# A helical minibinder on a Streptomycetaceae recombinase

A tyrosine stands out from a helix of the target, a recombinase family protein from Streptomycetaceae, offering both a ring to pack against and a hydroxyl for hydrogen bonding. The starting design, a 94-residue minibinder, lays its third helix across this tyrosine, while its first two helices reach neighboring surfaces.

Target sequence: MMLNQSDRPPVGRVPVALYTATSNDATAHLLTSYARAFAEARDWTVTLATVDNDPTRPLDQRPGWQIVIDALNARTIKGVITWTRDMVTGGQADLAAEAFDRLATVLGDRGGFIAAASGHDDSHAPGNPLRPSPHLRTPDR

Starting binder: NRLFSKRFFEEYLKNEKDFEDFLKDFEKIKKKIEKEFKEFLKELEKYYGKDSEEYRILYRGEVRYHERIMKMMEEDFEELLEFFEEFRRRRRRR

The two are predicted to dock like this:
């Protein structure tokens, strides 16, 4: 999970992208609107929204994801909001939490973060980007 | 911004199976969000303590999100049911 590692959870007008990947074209717009609600509830600013139509394709082969990465590299966003984790984990739902955590670490190395709006996992899921990380939860970490 | 034109739905939900699948997903996700919201708030309180700044920030965002997403999903579900019933009537009527 990636939050501001030395500080509190992100607050204020944090610029984010919404990213949706689904093979069900009919739901993409609705799921994007739900991810938007997640960001707006935190007063984050949505600066772009992209959609890919094949969540099983590797991330580096997805045109919508490349737009998100370019924005992170250009520092026009600091975070990415998806609806579900499997939108960015390549379709292996049973390993989605681990794959999501690795992605969050990669984005964190670039100063970013990622959150999945539909899923607050059970208590110990390390992939929820709003779950307090070990370096944010208590001084005794 | 989440209330879509009829043209949008007619373009993307073109058959009865697509409507039925979407409605099932909608209800399942809504129930999951409600359950997880309650469990997550308890976990946040246990992890941070009720008096922490981190708990306060996360609690506020979760409650605001929950209230908004449940309202949005309920309104979208009702709208989709209306489109679905109209779609079925047109298929039966000749």
């Amino acid at each position: 999970m990636m939050l501001n590692q030395s500080d509190r959870p992100p607050v204020g007008r944090v610029p984010v992208a919404l990213y949706t990947a689904t093979s069900n074209d009919a739901t993409a717009h609705l799921l994007t609107s739900y991810a938007r609600a997640f960001a707006e509830a935190r007063d984050w600013t949505v600066t772009l929204a992209t959609v890919d139509n094949d969540p099983t394709r590797p991330l580096d082969q997805r045109p919508g994801w490349q737009i998100v990465i370019d924005a992170l590299n250009a520092r026009t966003i600091k975070g990415v909001i998806t609806w579900t984790r499997d939108m960015v984990t390549g379709g292996q739902a049973d390993l989605a939490a681990e794959a999501f955590d690795r992605l969050a670490t990669v984005l964190g190395d670039r100063g970013g973060f990622i959150a999945a709006a539909s899923g607050h996992d059970d208590s110990h899921a390390p992939g929820n980007p709003l779950r307090p990380s070990p370096h944010l939860r208590t001084p005794d970490r | 911004n989440r209330l879509f034109s009829k043209r949008f739905f007619e373009e993307y939900l073109k058959n009865e199976k697509d409507f039925e699948d979407f409605l099932k997903d909608f209800e399942k996700i809504k129930k999951k969000i409600e359950k997880e919201f309650k469990e997550f708030l308890k976990e946040l309180e246990k992890y941070y303590g009720k008096d922490s700044e981190e708990y306060r920030i996360l609690y506020r965002g979760e409650v605001r999100y929950h209230e908004r997403i449940m309202k949005m999903m309920e309104e979208d579900f009702e709208e989709l049911l209306e489109f679905f019933e109209e779609f079925r009537r047109r298929r039966r009527r000749r």

All structures and outcomes here are computed, with each mutation's effect inferred from a model's assessment of the interface. Each trial mutates the binder and is compared with the reference, the best design so far.

## The second helix and the edge near target Val11

Trial 1 changes phenylalanine 22 to tyrosine, where the original ring packs on target Leu30. The calculation strongly disfavors it. Tyr22 meets target Ala26 instead, the binder shifts, and its third helix loses packing on target Ser33 and Ala37. The added hydroxyl probably suits this nonpolar contact poorly.

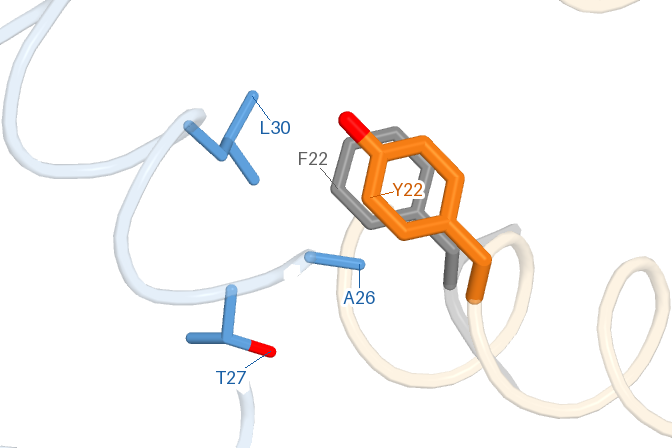
Phenylalanine 22 to tyrosine near target Ala26, Thr27 and Leu30, with the old binder laid onto the new pose (old side chain gray, new orange, target residues blue). Each close-up shows one of several predicted models, with close polar atoms joined by dashes; the text goes by what most predictions agree on, which may be fewer bonds.

Trial 2 takes the same Leu30 contact and changes phenylalanine 22 to methionine. The ranking is essentially unchanged, and Phe22 stays. In a shifted pose, Met22 keeps target Leu30 and adds Ala26 and Thr27, suggesting that nonpolar character matters more here than an aromatic ring.

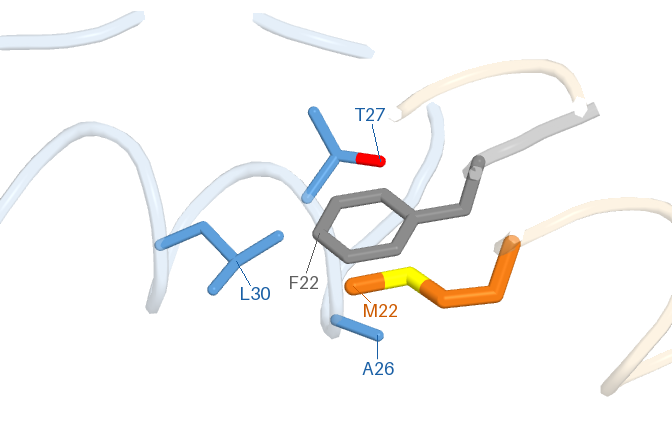
Phenylalanine 22 to methionine, beside target Ala26, Thr27 and Leu30.

Trial 3 mutates isoleucine 57 to arginine, on the third helix where it rests against target Val11. The variant ranks far lower, and the model cannot place it reliably. A long, charged side chain is probably a poor partner for valine.

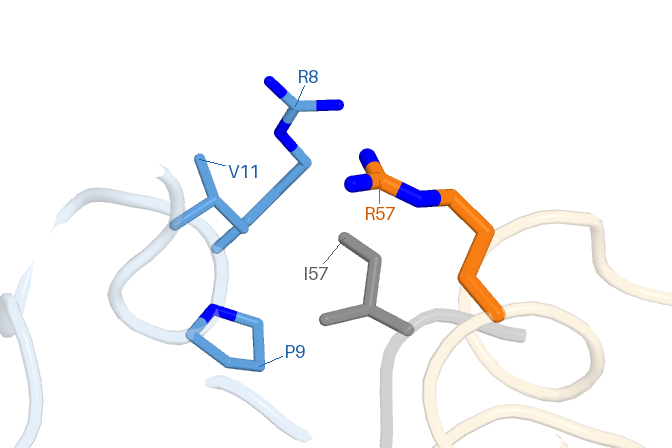
Isoleucine 57 to arginine, laid onto the earlier pose beside target Arg8, Pro9 and Val11.

Trial 4 shortens glutamate 39 to aspartate, at a second-helix position without a lasting target contact. The calculation is indifferent, so Glu39 remains. Although the pose moves, Asp39 also finds no steady partner, and the length of this acid seems unimportant.

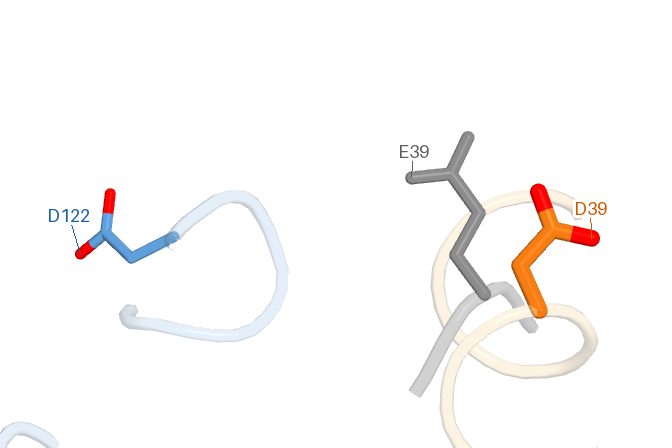
Glutamate 39 to aspartate, with target Asp122.

## The third helix along target Ser33 to Asp43

Binder Arg64 packs on target Ala41, hydrogen-bonds to its backbone and forms a salt bridge with target Asp43. Trial 5 changes arginine 64 to serine, which is predicted to destabilize the complex severely. No dependable pose emerges. Serine presumably lacks both the reach and the charge to hold this end of the target helix.

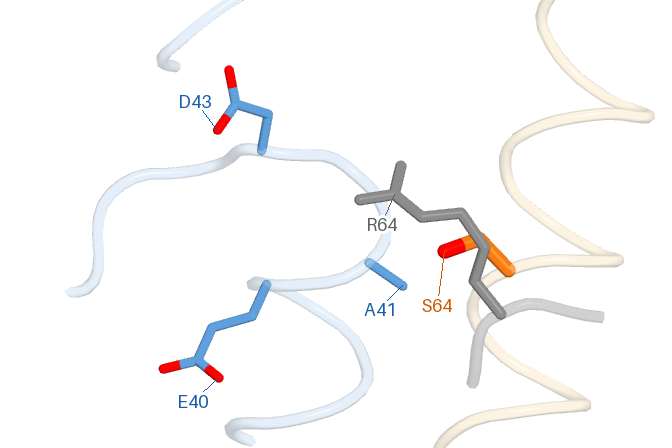
Arginine 64 to serine, near target Glu40, Ala41 and Asp43.

Trial 6 mutates glycine 61 to alanine, where the binder just grazes target Ala41 and Arg42. Predicted binding is much weaker, and the placement becomes uncertain. Alanine usually suits a helix better than glycine, but here the chains may approach too closely to admit even a methyl group.

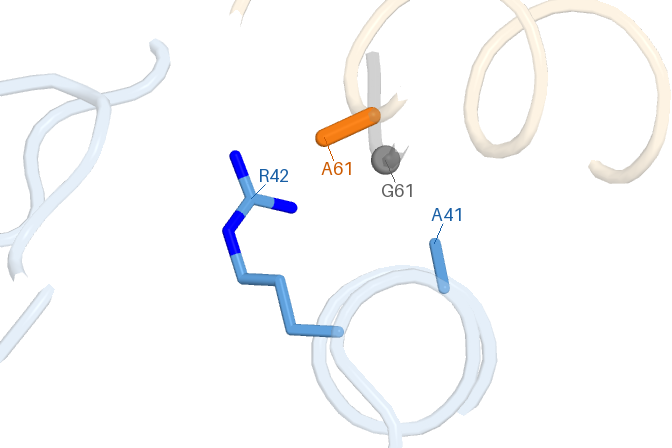
Glycine 61 to alanine, facing target Ala41 and Arg42.

In trial 7, arginine 68 to tyrosine replaces a residue that packs on target Ala37 and pairs with target Glu40. This ranks lower. Tyr68 keeps the Ala37 contact without the salt bridge, and the binder shifts, gaining backbone hydrogen bonds elsewhere while its Met72 leaves target Ser33. The rigid ring may disturb how the helix sits.

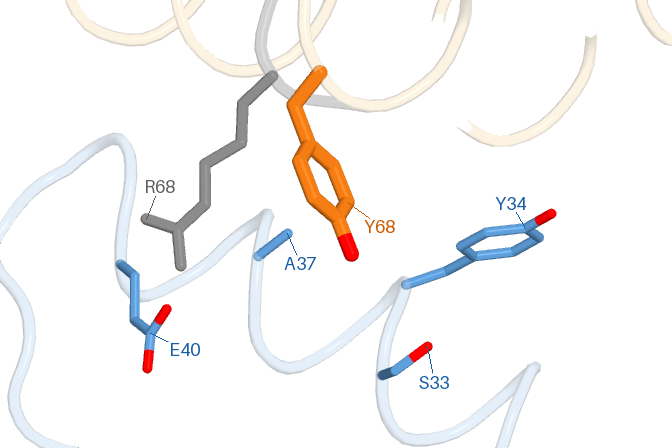
Arginine 68 to tyrosine, with target Ser33, Tyr34, Ala37 and Glu40.

Trial 8 changes methionine 72 to arginine, one turn along, where the methionine lies on target Ser33 and Tyr34. The calculation disfavors the change. Arg72 hydrogen-bonds to Ser33 and still meets Tyr34, but binder Tyr65 and Arg68 lose target Ala37, and the salt bridge to target Glu40 breaks. The new bond apparently does not repay the disturbed packing.

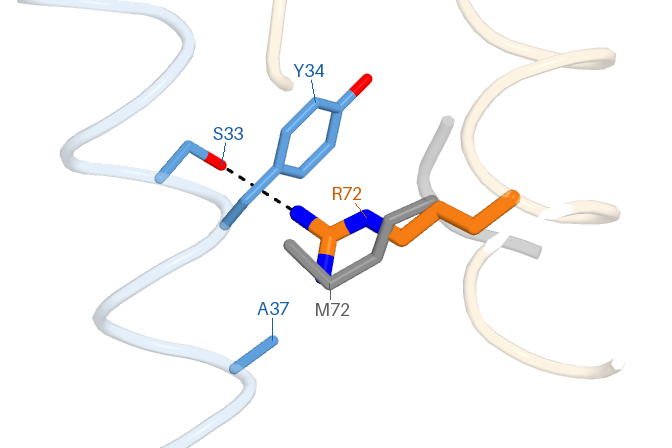
Methionine 72 to arginine, against target Ser33, Tyr34 and Ala37.

Trial 9 mutates arginine 68 to asparagine, again at the contact with target Ala37 and Glu40. Predicted binding stays about level, and Arg68 is retained. Asn68 only brushes Ala37, while a shift brings binder Lys32 onto target Thr84. The salt bridge thus looks dispensable, which points to the ring's bulk as the likelier problem with tyrosine.

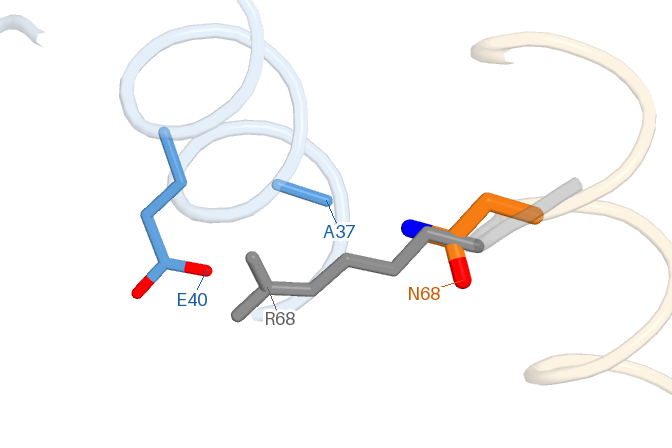
Arginine 68 to asparagine, near target Ala37 and Glu40.

## Around target His120 and the middle of the site

Trial 10 changes glutamate 36 to leucine, on the second helix where it packs on target His120. The complex is predicted to be far less stable. Leu36 lies against target Gly119 in an altered pose. A hydrocarbon side chain cannot hydrogen-bond to the backbone there, which may explain the cost.

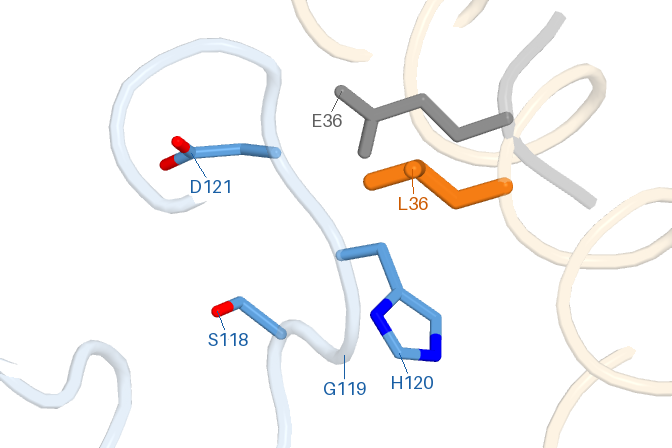
Glutamate 36 to leucine, beside target Ser118, Gly119, His120 and Asp121.

Binder Tyr65 packs on target Ala37, Phe38 and Ala117, and hydrogen-bonds to the Ala117 backbone. Trial 11, tyrosine 65 to methionine, ranks far below the reference. The model finds no convincing arrangement for it. Methionine lacks both the broad ring and the hydroxyl that seem to tie these two target segments to the binder.

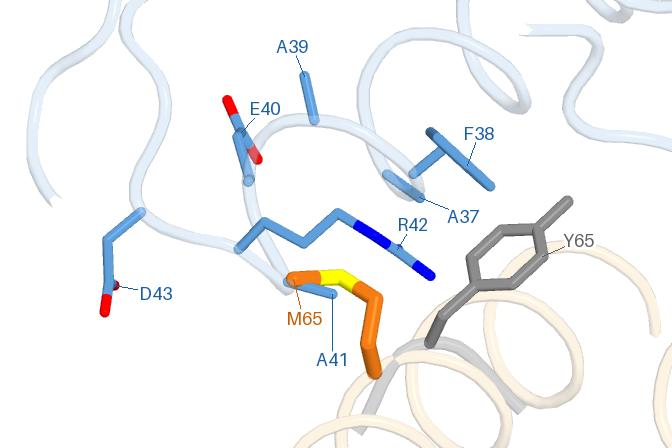
Tyrosine 65 to methionine, laid onto the earlier pose beside target Ala37 through Asp43.

Trial 12 mutates methionine 72 to tryptophan at the contact with target Ser33 and Tyr34. It is heavily disfavored by the calculation and yields no trustworthy pose. Taken with the arginine result, this suggests a snug space suited to a flexible, nonpolar side chain of moderate size.

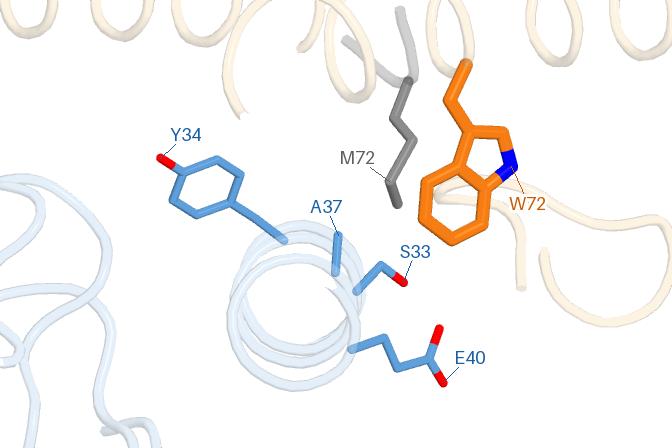
Methionine 72 to tryptophan, with target Ser33, Tyr34, Ala37 and Glu40.

Trial 13 changes glutamate 36 to tryptophan, again replacing the neighbor of target His120. The variant is predicted to bind much more weakly. Trp36 reaches target Trp83, Ser118 and Asp140, and other new contacts form, but the binder moves and its Tyr65 loses target Ala37. Hydrophobic bulk here seems to compromise the central fit.

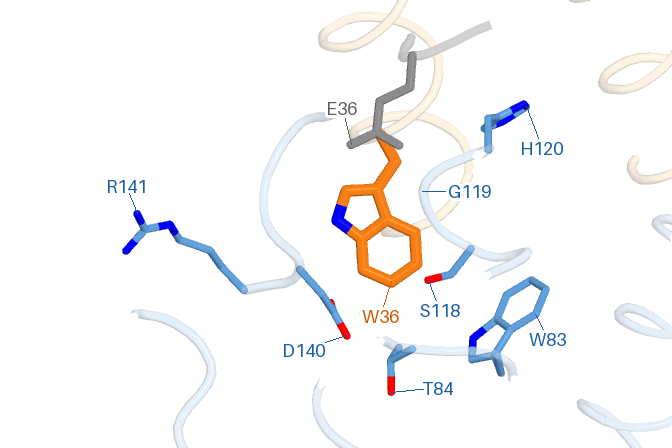
Glutamate 36 to tryptophan, among target Trp83, Ser118, His120 and Asp140.

## The amino terminus and the second helix

Trial 14 changes asparagine 1 to aspartate at the binder's tip, which has no stable contact with the target. The design ranks lower. Asp1 makes no steady contact either, so the contacts do not explain the result.

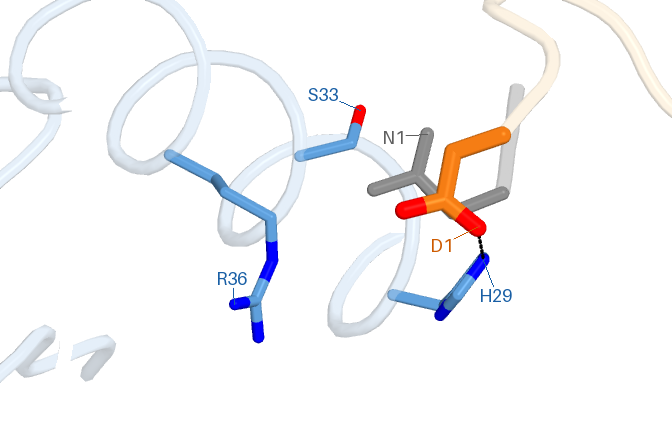
Asparagine 1 to aspartate near target His29, Ser33 and Arg36, with the old binder laid onto the new pose.

Trial 15 mutates glutamate 36 to asparagine, at the position packing on target His120. The calculation strongly favors it, and it becomes the reference. Asn36 packs on target Gly119 and hydrogen-bonds to its backbone, while a shift brings binder Phe40 onto target Leu130. A short, neutral amide can apparently satisfy this backbone in a way leucine and tryptophan do not. Removing a negative charge near target Asp121 may also help, though those two mutations remove it as well.

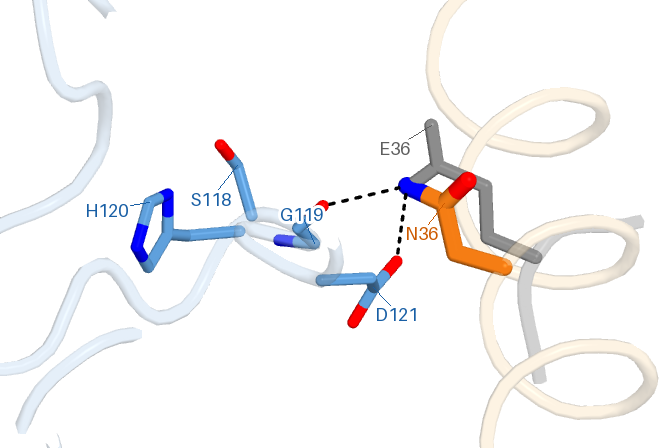
Glutamate 36 to asparagine, beside target Ser118, Gly119, His120 and Asp121.

Trial 16 lengthens aspartate 18 to glutamate, at a second-helix position with no regular target partner. This is predicted to stabilize the complex, and the reference now carries both Asn36 and Glu18. Glu18 only skims target Asn24, but binder Phe26, Phe40 and Met73 gain packing on target Tyr34, Asp121 and Trp83, respectively. The benefit may be indirect, perhaps because glutamate favors a helix more than aspartate does.

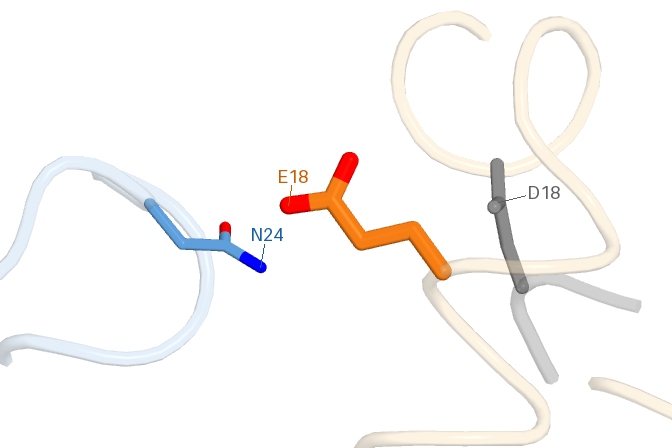
Aspartate 18 to glutamate near target Asn24, with the old binder laid onto the new pose.

## The third helix around target Leu30, Tyr34 and Trp83

In the reference, binder Asp76 packs on target Leu30 and hydrogen-bonds to target Tyr34. Trial 17 changes aspartate 76 to asparagine, and predicted binding weakens sharply. Asn76 hardly reaches either residue, and the second helix loses packing on target Thr27, Tyr34 and Trp83 as the pose shifts. The charged carboxylate is probably the stronger acceptor for the tyrosine hydroxyl.

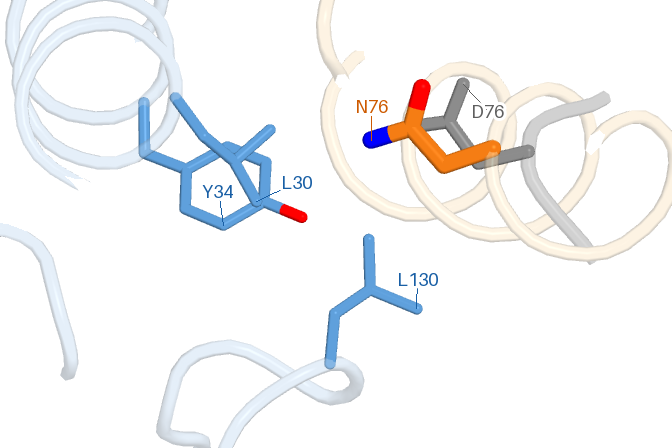
Aspartate 76 to asparagine with target Leu30, Tyr34 and Leu130, the old binder laid onto the new pose.

Trial 18 trims isoleucine 69 to valine, where the side chain spans target Tyr34 and Trp83. It ranks below the reference. Val69 keeps only Tyr34, and although binder Ile33 picks up Trp83, binder Tyr47 loses its hydrogen bond to target Asp7. Isoleucine's extra carbon seems necessary to bridge the two rings.

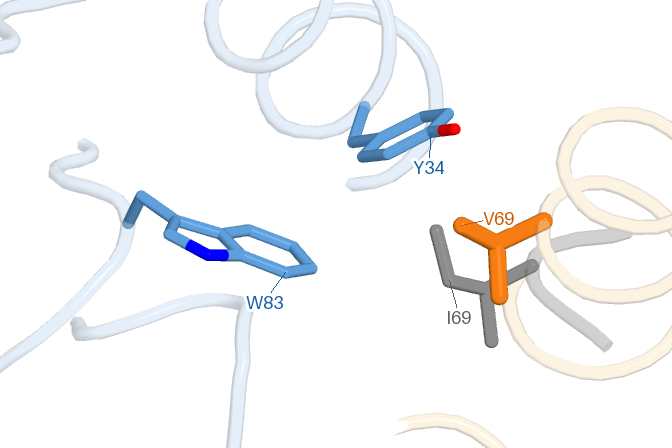
Isoleucine 69 to valine, beside target Tyr34 and Trp83.

Trial 19 mutates leucine 80 to phenylalanine, farther along the third helix and without a steady target contact. The change is disfavored by the calculation. Phe80 gains no lasting partner, leaving the contacts with no explanation to offer.

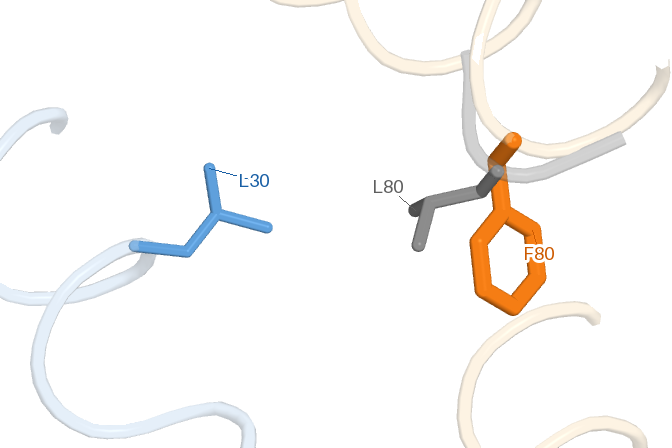
Leucine 80 to phenylalanine, with target Leu30.

## The resulting complex

The best design is the reference from trial 16, carrying glutamate 36 to asparagine and aspartate 18 to glutamate. It ranks far above the start, and its interface is predicted with confidence. In this model, Asn36 packs on target Asp121, and its earlier bond to the Gly119 backbone is not among the steady contacts.

Final binder: NRLFSKRFFEEYLKNEKEFEDFLKDFEKIKKKIEKNFKEFLKELEKYYGKDSEEYRILYRGEVRYHERIMKMMEEDFEELLEFFEEFRRRRRRR

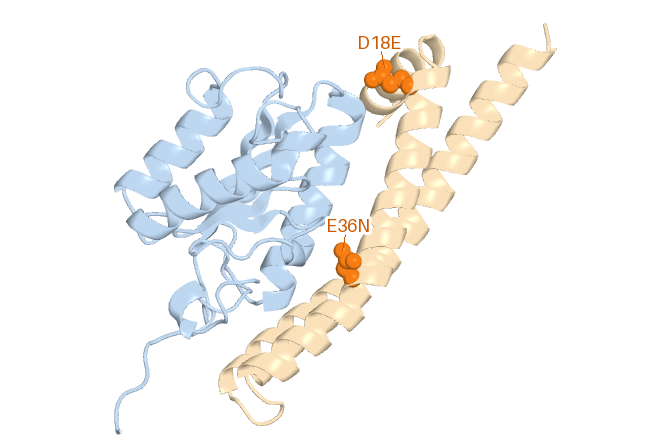
The whole final complex, with the target pale blue, the binder pale orange and side chains that differ from the start as orange spheres.

## What this target wants from a binder

The predictions favor a closely fitted third helix. On the binder, that means nonpolar Ile57 against target Val11, glycine at 61, long and positive Arg64 reaching target Ala41 and Asp43, and the ring and hydroxyl of Tyr65 between target Phe38 and Ala117. Target Tyr34 is best served by binder Ile69, which also reaches target Trp83, by flexible Met72, and by the carboxylate of Asp76.

On the second helix, the calculation prefers a small, neutral amide at 36, glutamate over aspartate at 18, and phenylalanine or methionine at 22 against target Leu30. Position 39 accepts either acid, and position 68 tolerates asparagine despite losing its salt bridge.

The predictions argue against added charge at nonpolar contacts, tyrosine at 22, hydrophobic bulk at 36, large rings at 68 or 72, and any shortening of the side chains at 64 or 69. An extra contact is a poor trade when it unsettles the third helix.